Student: The target is the small subunit of acetolactate synthase 2 from Echinimonadaceae, or possibly one domain of it: MTTSAQSTASQAGQQHTISIEAQDRPATVERLLRVIRHRGYRLCRMAVESSQEDERIALSVTVASDKSVVLLQNQLSKLVDVSSVEITSAETNPLRISA

The binder is a nanobody, numbered sequentially rather than by an antibody scheme, and it starts as: QVQLQESGGGLVQAGGSLRLSCAASGSIEIEDLVDWDRQAPGKQRELVATIFRDDDPDYADSVKGRFTISRDNAKNTVYLQMNSLKPEDTAVYYCNAIYEDEYGEPDDYWGQGTQVTVSS

Co-folded model of the target and the binder:
Amino acid sequence: MTTSAQSTASQAGQQHTISIEAQDRPATVERLLRVIRHRGYRLCRMAVESSQEDERIALSVTVASDKSVVLLQNQLSKLVDVSSVEITSAETNPLRISA
Amino acid sequence: QVQLQESGGGLVQAGGSLRLSCAASGSIEIEDLVDWDRQAPGKQRELVATIFRDDDPDYADSVKGRFTISRDNAKNTVYLQMNSLKPEDTAVYYCNAIYEDEYGEPDDYWGQGTQVTVSS
């Protein structure tokens, strides 16, 4: 009776969550999203937190694609306003506070 | 005020070569990411090649090993050397860059495109 769960393996592109630290400048988020979209990664989730004290932003972005996430990491790291890009396991979970 | 102008397209036999140029006019320099895209009739625009700030290139799989992107900052120009051309490479080729204007606002610039036609 066991349906082969292995044969139903996900056929969609893999999802990866990327943590990005960058300068909080007018073009920063637009440039990041353009790189993601232009290279065919599908944006699934995004969270942005800004630090008013440091003029910095931290982004958590979940993308889906058949393409290497390490390639995307390398490309994002080369943008002028980006300080770091780290691949994290599964989606980074901003606290969805329940109690 | 920045305009991007592609040139170097034309008609070429399969197996031939062309070099495309993307020159920025005005006082703005191409120092960051520059893309080459192409669009064949009835198809979606696709990314062909990218050059990053550190002159590191990246290529679509369909052109890897045949196309080379490079930049000459002194001439404010990005090049796409296209070798071993195939009929499938027939398309209008566009360059694209993002600049910050004098007020720090992002601005997308696309050229008008240059036609490449590869006959068999």

Which part of the target are we considering?

Tutor: A mostly helical site, spanning target Pro26 to Arg39 and Asn74 to Val80. Every structure and outcome here is a computed prediction, with no binding measurements behind it.

Student: The starting sequence is our parent until something outperforms it. What do L33R in CDR1 and E100D in CDR3 do?

Tutor: This design is predicted to bind more weakly. It adds a positive charge and shortens an acid, but neither it nor the parent is placed reliably on the target, so contacts cannot say why.

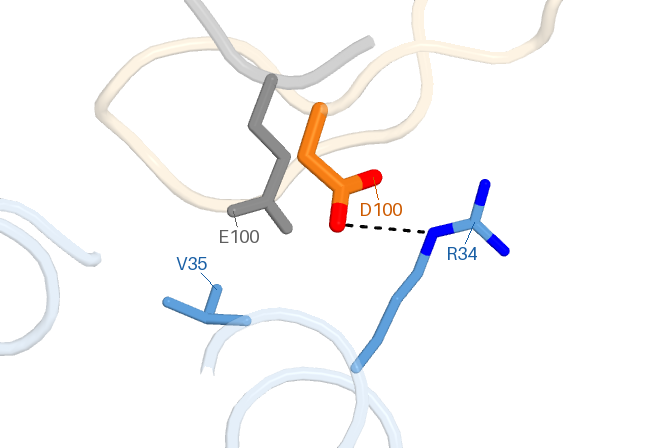
E100D near target Arg34 and Val35, with the parent laid onto the new pose, the old side chain gray, the new one orange and target residues blue. Here and below, any dashes link polar atoms that lie close in one sampled model; only those that persist from model to model count as bonds in the text.

Student: What about D32W in CDR1 with P106W in CDR3?

Tutor: Again the design is predicted to bind more weakly. Bulky tryptophans replace an acid and a proline, and there is still no dependable interface to interpret.

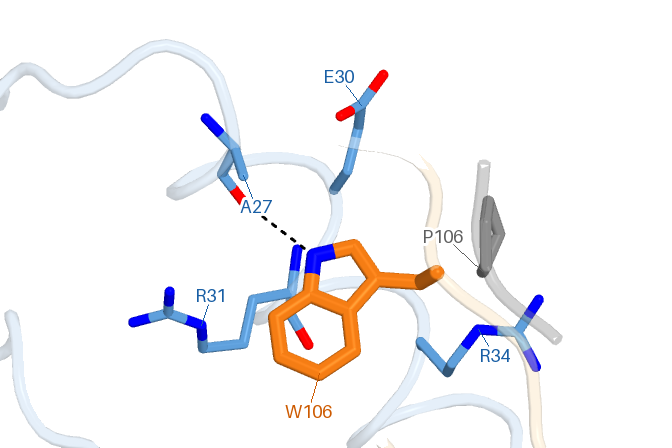
P106W near target Ala27, Glu30, Arg31 and Arg34, with the parent laid onto the new pose.

Student: And I98L with P106L, both in CDR3?

Tutor: This one is predicted to bind far more tightly and becomes the parent. A credible complex emerges, with binder Leu98 against target Arg31 and Arg34, and binder Leu106 against target Glu30 and Arg31. Those charged residues have long carbon stems that plausibly suit leucine, and losing proline may free the loop. Neither substitution can be credited alone.

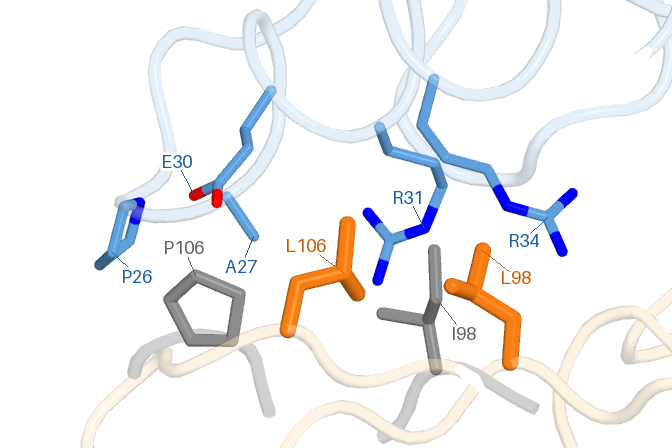
I98L and P106L beside target Pro26, Ala27, Glu30, Arg31 and Arg34.

Student: How does L33M fare with D58T in CDR2?

Tutor: The nanobody is predicted to bind far more weakly. In the parent, Leu33 grazes target Arg34, Val35, Arg39 and Leu79, while binder Asp58 hydrogen-bonds to target Gln75. The longer methionine or the uncharged threonine may disturb these contacts, and the placement becomes uncertain.

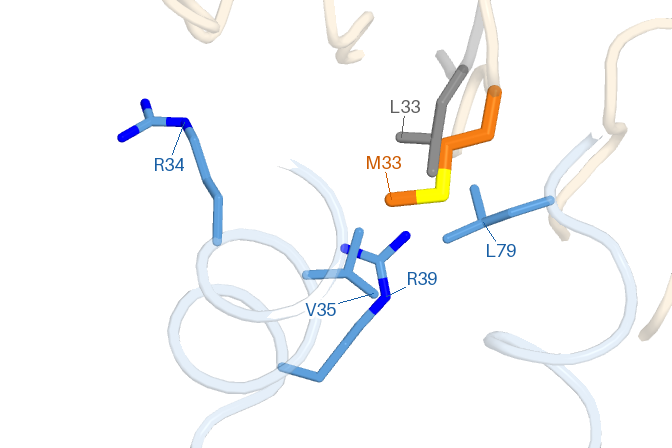
L33M with target Arg34, Val35, Arg39 and Leu79.

Student: What follows from E100G and G104L in CDR3?

Tutor: They give a design predicted to bind more weakly. Binder Glu100 forms salt bridges with target Arg25 and Arg31 and rests on target Ala27, whereas glycine only brushes that Arg31. Binder Leu104 loses the glycine's faint contact with target Pro26 and Ala27. The missing charge pairs are a likely cost.

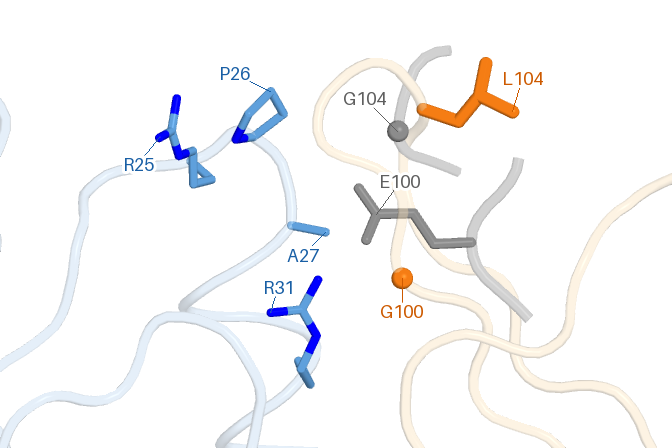
E100G and G104L near target Arg25, Pro26, Ala27 and Arg31.

Student: And D32S with T50I in CDR2?

Tutor: That design is predicted to bind much more weakly. Binder Asp32 pairs with target Arg31, and binder Thr50 hydrogen-bonds to target Arg39. Serine lacks the charge and isoleucine the hydroxyl, which may be why no reliable complex remains.

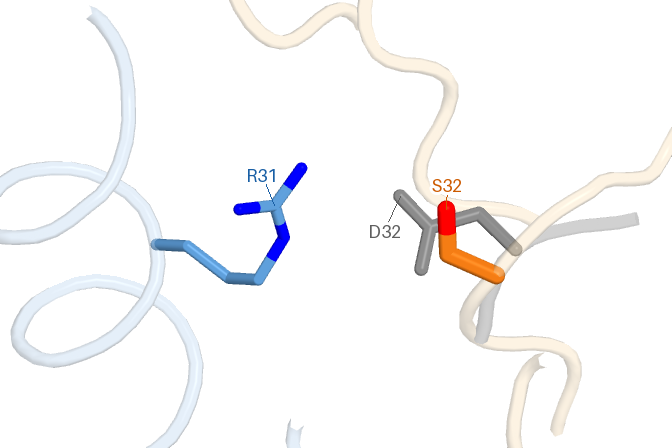
D32S beside target Arg31, with the variant laid onto the parent's pose.

Student: What happens with F52Y and P57T in CDR2?

Tutor: The result is predicted to bind more tightly, and both carry forward. Binder Tyr52 keeps the ring against target Lys78 and Leu79, though not Gln75, and binder Thr57 retains a backbone hydrogen bond to that lysine. Binder Asp58 trades its bond to target Gln75 for packing and a salt bridge with target Lys78, so the benefit may be indirect.

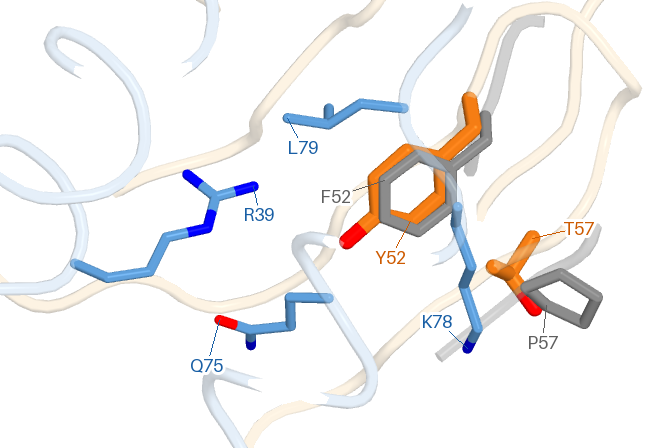
F52Y and P57T with target Arg39, Gln75, Lys78 and Leu79.

Student: How about D56A in CDR2 and Y99I in CDR3?

Tutor: With those, the nanobody is predicted to bind far more weakly, and its position becomes doubtful. In the parent, Asp56 lies against target Lys78, while binder Tyr99 has no consistent partner on the target. Losing an acid beside lysine could hurt, or the tyrosine could support its own loop.

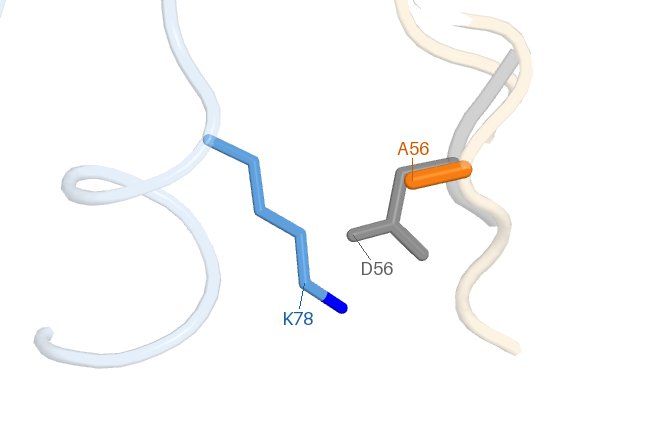
D56A beside target Lys78, with the variant laid onto the parent's pose.

Student: What do L106I and D108S do in CDR3?

Tutor: This design is predicted to bind much more weakly. Binder Leu106 rests on target Glu30 and Arg31, and binder Asp108 forms a salt bridge with target Arg34. Isoleucine branches closer to the backbone and serine is neutral, so either could account for the loss of a dependable placement.

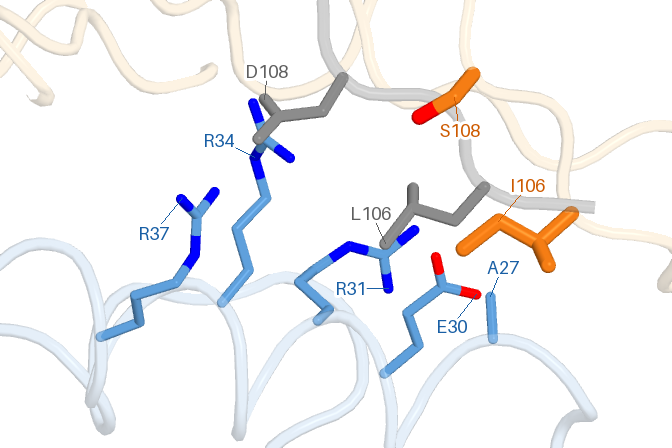
L106I and D108S near target Ala27, Glu30, Arg31, Arg34 and Arg37.

Student: And the reversal Y52F, together with D56S?

Tutor: It is predicted to bind about as tightly, so the parent stays. Binder Phe52 contacts target Gln75 as well as Lys78 and Leu79, while binder Ser56 only skims the lysine. Binder Asp58 regains its bond to target Gln75 and stops packing against target Lys78. These shifts may cancel, and the tyrosine hydroxyl looks dispensable.

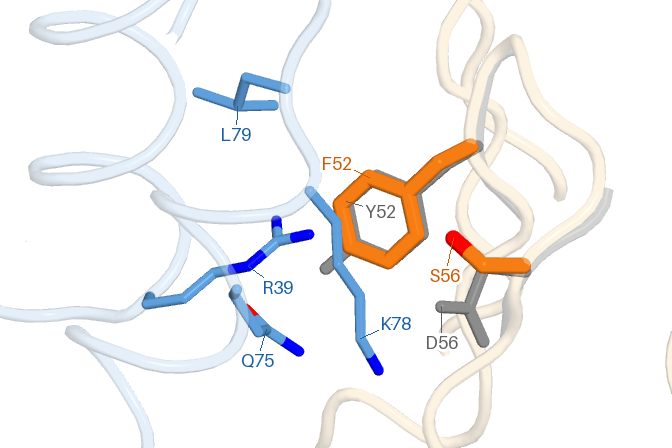
Y52F and D56S with target Arg39, Gln75, Lys78 and Leu79.

Student: What about Y52D with T57L?

Tutor: That pair is predicted to bind far more weakly, leaving no trustworthy complex. Aspartate removes the ring that covers target Lys78 and Leu79, and a small acid probably suits that greasy patch poorly. Leucine might also disturb binder position 57's backbone bond to the lysine.

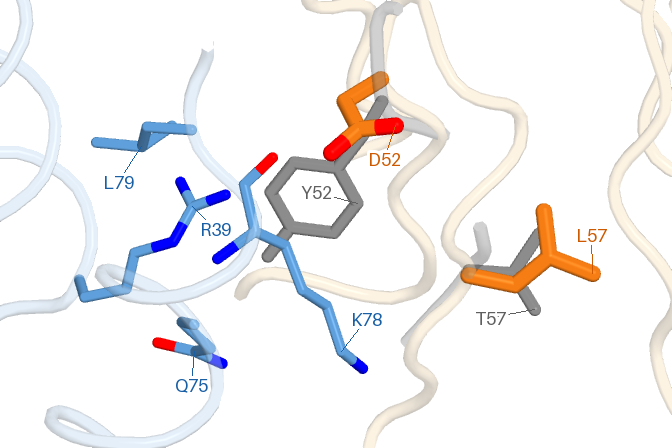
Y52D and T57L near target Arg39, Gln75, Lys78 and Leu79, with the variant laid onto the parent's pose.

Student: How do R53N in CDR2 and N96W in CDR3 fare?

Tutor: The design is predicted to bind more tightly and is the new parent. Binder Arg53 sits near the similarly charged target Arg31, and asparagine removes that likely repulsion while staying against target Val80. Binder Trp96 leans on target His38, which the old asparagine hardly reaches. Either could help. Binder Asp58 also gains a hydrogen bond to target Asn74, and target Arg34 gains packing from binder Leu106 and a salt bridge from binder Asp107.

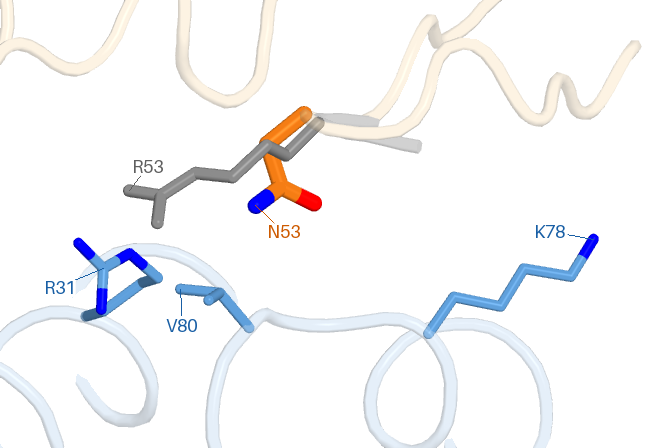
R53N with target Arg31, Lys78 and Val80.

Student: What comes of L33P with D54N in CDR2?

Tutor: It is predicted to bind more weakly. Binder Pro33 sits more snugly than leucine on target Val35 and Leu79, and binder Asn54 newly grazes target Lys78. However, binder Asp32 and Asp56 lose their salt bridges to target Arg31 and Lys78, and binder Asn53 leaves target Val80. New hydrogen bonds and a bridge from binder Glu31 to target Arg31 apparently do not compensate.

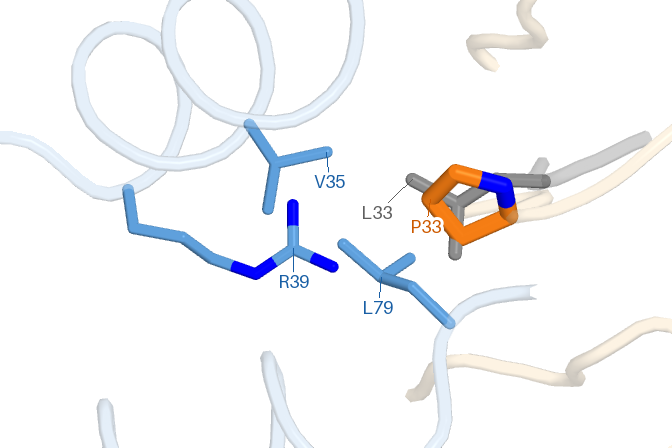
L33P beside target Val35, Arg39 and Leu79.

Student: And L33P with D56A instead?

Tutor: This too is predicted to bind more weakly. Proline packs as before, and binder Ala56 touches target Lys78 without a salt bridge. Binder Asp32 again exchanges its bridge to target Arg31 for hydrogen bonds, and binder Asn53 again leaves target Val80. The repetition suggests that proline rearranges its surroundings.

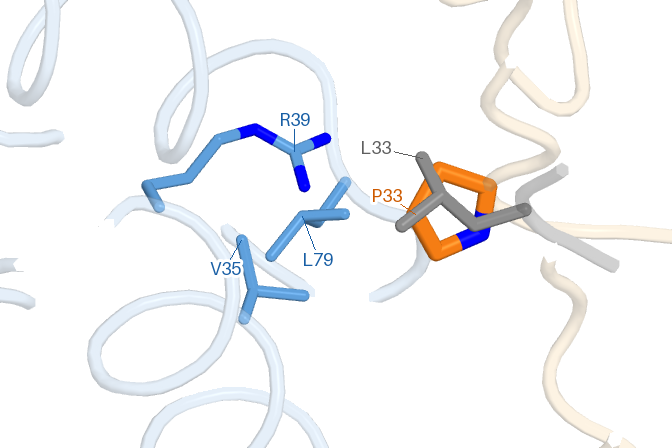
L33P with target Val35, Arg39 and Leu79.

Student: What about Y99I and D107N in CDR3?

Tutor: The nanobody is predicted to bind much more weakly. Neutral Asn107 on the binder loses the salt bridge to target Arg34, and the whole nanobody shifts, giving up contacts with target Arg31, Asn74 and Val80. Binder position 99 has no stable target contact before or after, so any effect there is presumably indirect.

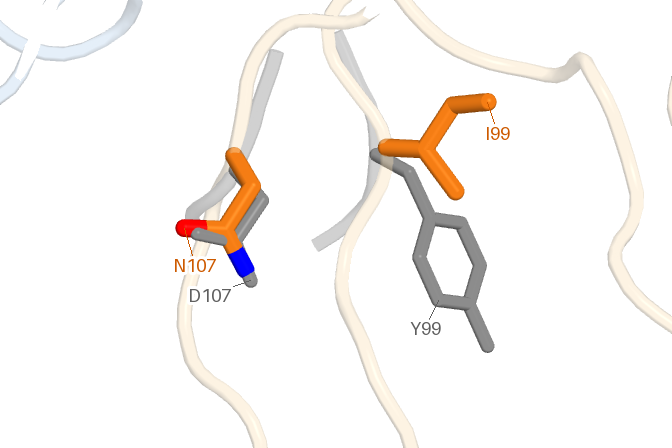
D107N and Y99I, with the parent laid onto the new pose and no target residue close enough to draw.

Student: How does L33R do alongside D56E?

Tutor: That design is predicted to bind far more weakly and cannot be placed with confidence. Arginine brings a positive charge where leucine skims target Val35, Arg39 and Leu79, a probable mismatch. Glutamate keeps the charge that pairs with target Lys78, but may be too long.

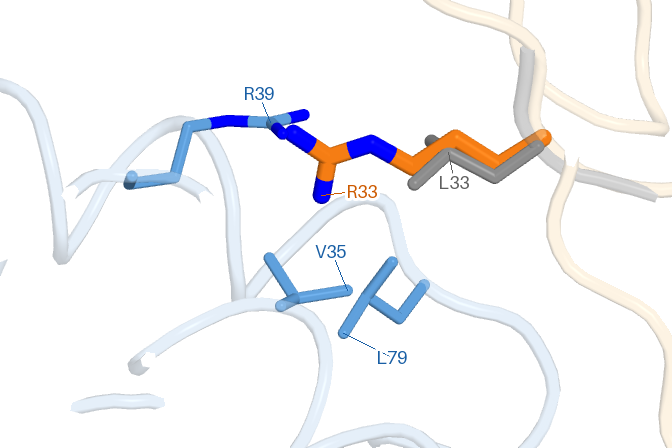
L33R near target Val35, Arg39 and Leu79, with the variant laid onto the parent's pose.

Student: And L33F with D107G?

Tutor: It is predicted to bind much more weakly. Binder Phe33 makes fuller contact than leucine, against target Val35, Gln75 and Leu79, but binder Tyr52, Asn53 and Asp58 each lose packing. Glycine also forfeits the salt bridge to target Arg34. The gains around CDR1 seem not to cover these losses.

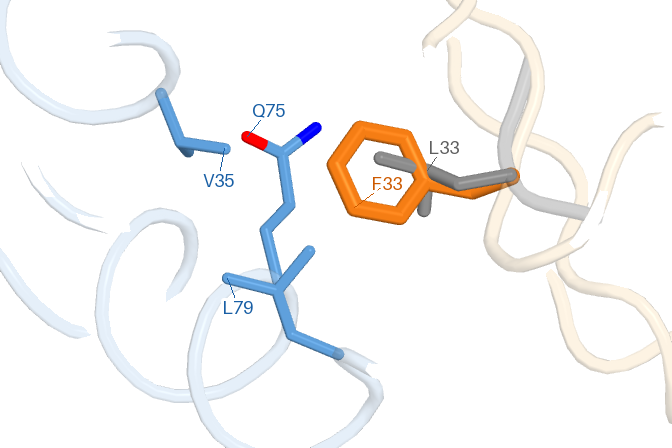
L33F near target Val35, Gln75 and Leu79, with the parent laid onto the new pose.

Student: What do D56S and D58N do?

Tutor: Together they yield a design predicted to bind far more weakly. Both new residues still touch target Lys78, and asparagine hydrogen-bonds to it, but both salt bridges vanish, as does the bond to target Asn74. Since D56S is tolerated alongside Y52F in an earlier parent, binder Asp58, or having at least one acid here, probably matters most.

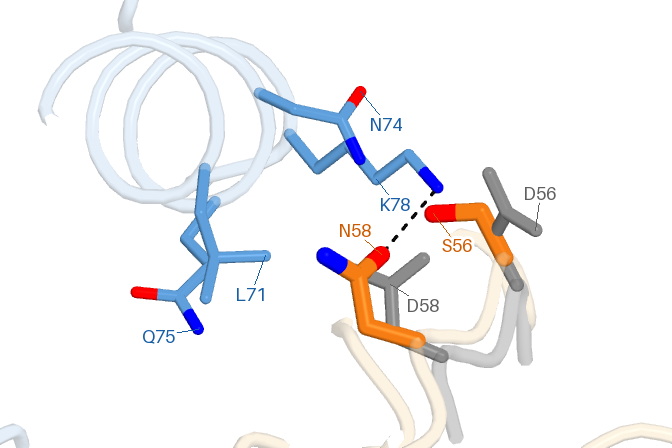
D56S and D58N with target Leu71, Asn74, Gln75 and Lys78.

Student: What about L98H with L106M?

Tutor: This design is predicted to bind far more weakly, with no reliable placement. The parent's leucines both lie on target Arg31 and Arg34, and binder Leu106 also reaches target Ala27 and Glu30. Polar histidine and flexible methionine may fit that surface less well.

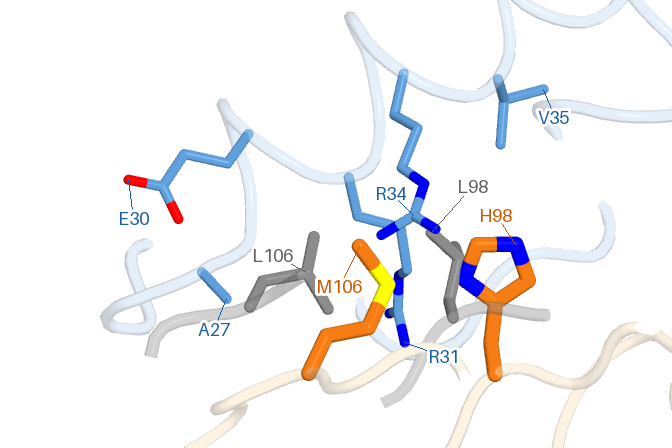
L98H and L106M near target Ala27, Glu30, Arg31, Arg34 and Val35.

Student: Which design is best overall?

Tutor: The one carrying F52Y, R53N, P57T, N96W, I98L and P106L. It is predicted to bind far more tightly than the start, with moderate confidence in its modelled interface. Its sequence is: QVQLQESGGGLVQAGGSLRLSCAASGSIEIEDLVDWDRQAPGKQRELVATIYNDDDTDYADSVKGRFTISRDNAKNTVYLQMNSLKPEDTAVYYCWALYEDEYGELDDYWGQGTQVTVSS

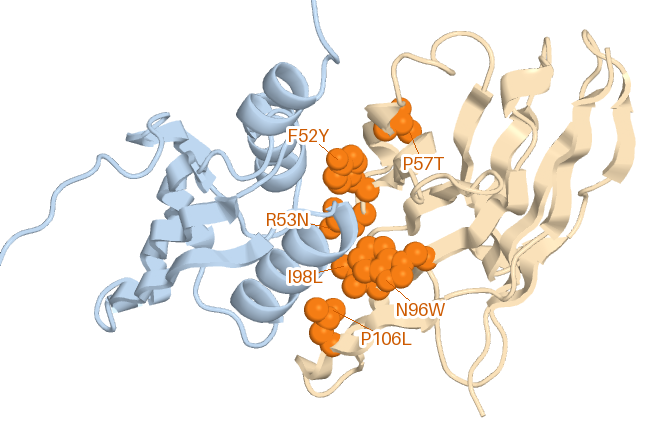
The final complex, with the target pale blue, the binder pale orange and side chains that differ from the start as orange spheres.

Student: So what does this target want from a binder?

Tutor: The predictions favor acids facing its positive charges: binder Asp32 and Glu100 at target Arg31, binder Asp107 and Asp108 at target Arg34, and binder Asp58, helped by Asp56, at target Lys78. Binder Asp35 and Thr50 supply polar partners for target Arg39.

They also favor well-fitted packing among those charges. That means leucines at binder positions 98 and 106 over the arginine stems, an aromatic ring at binder 52 against target Lys78 and Leu79, tryptophan at binder 96 against target His38, and a neutral residue at binder 53 beside target Val80.

They disfavor removing the paired acids, placing positive charge near the target's arginines, and replacing binder Leu33 or Tyr99, despite their sparse contacts. Because the substitutions come in pairs, each preference for a single position remains an inference.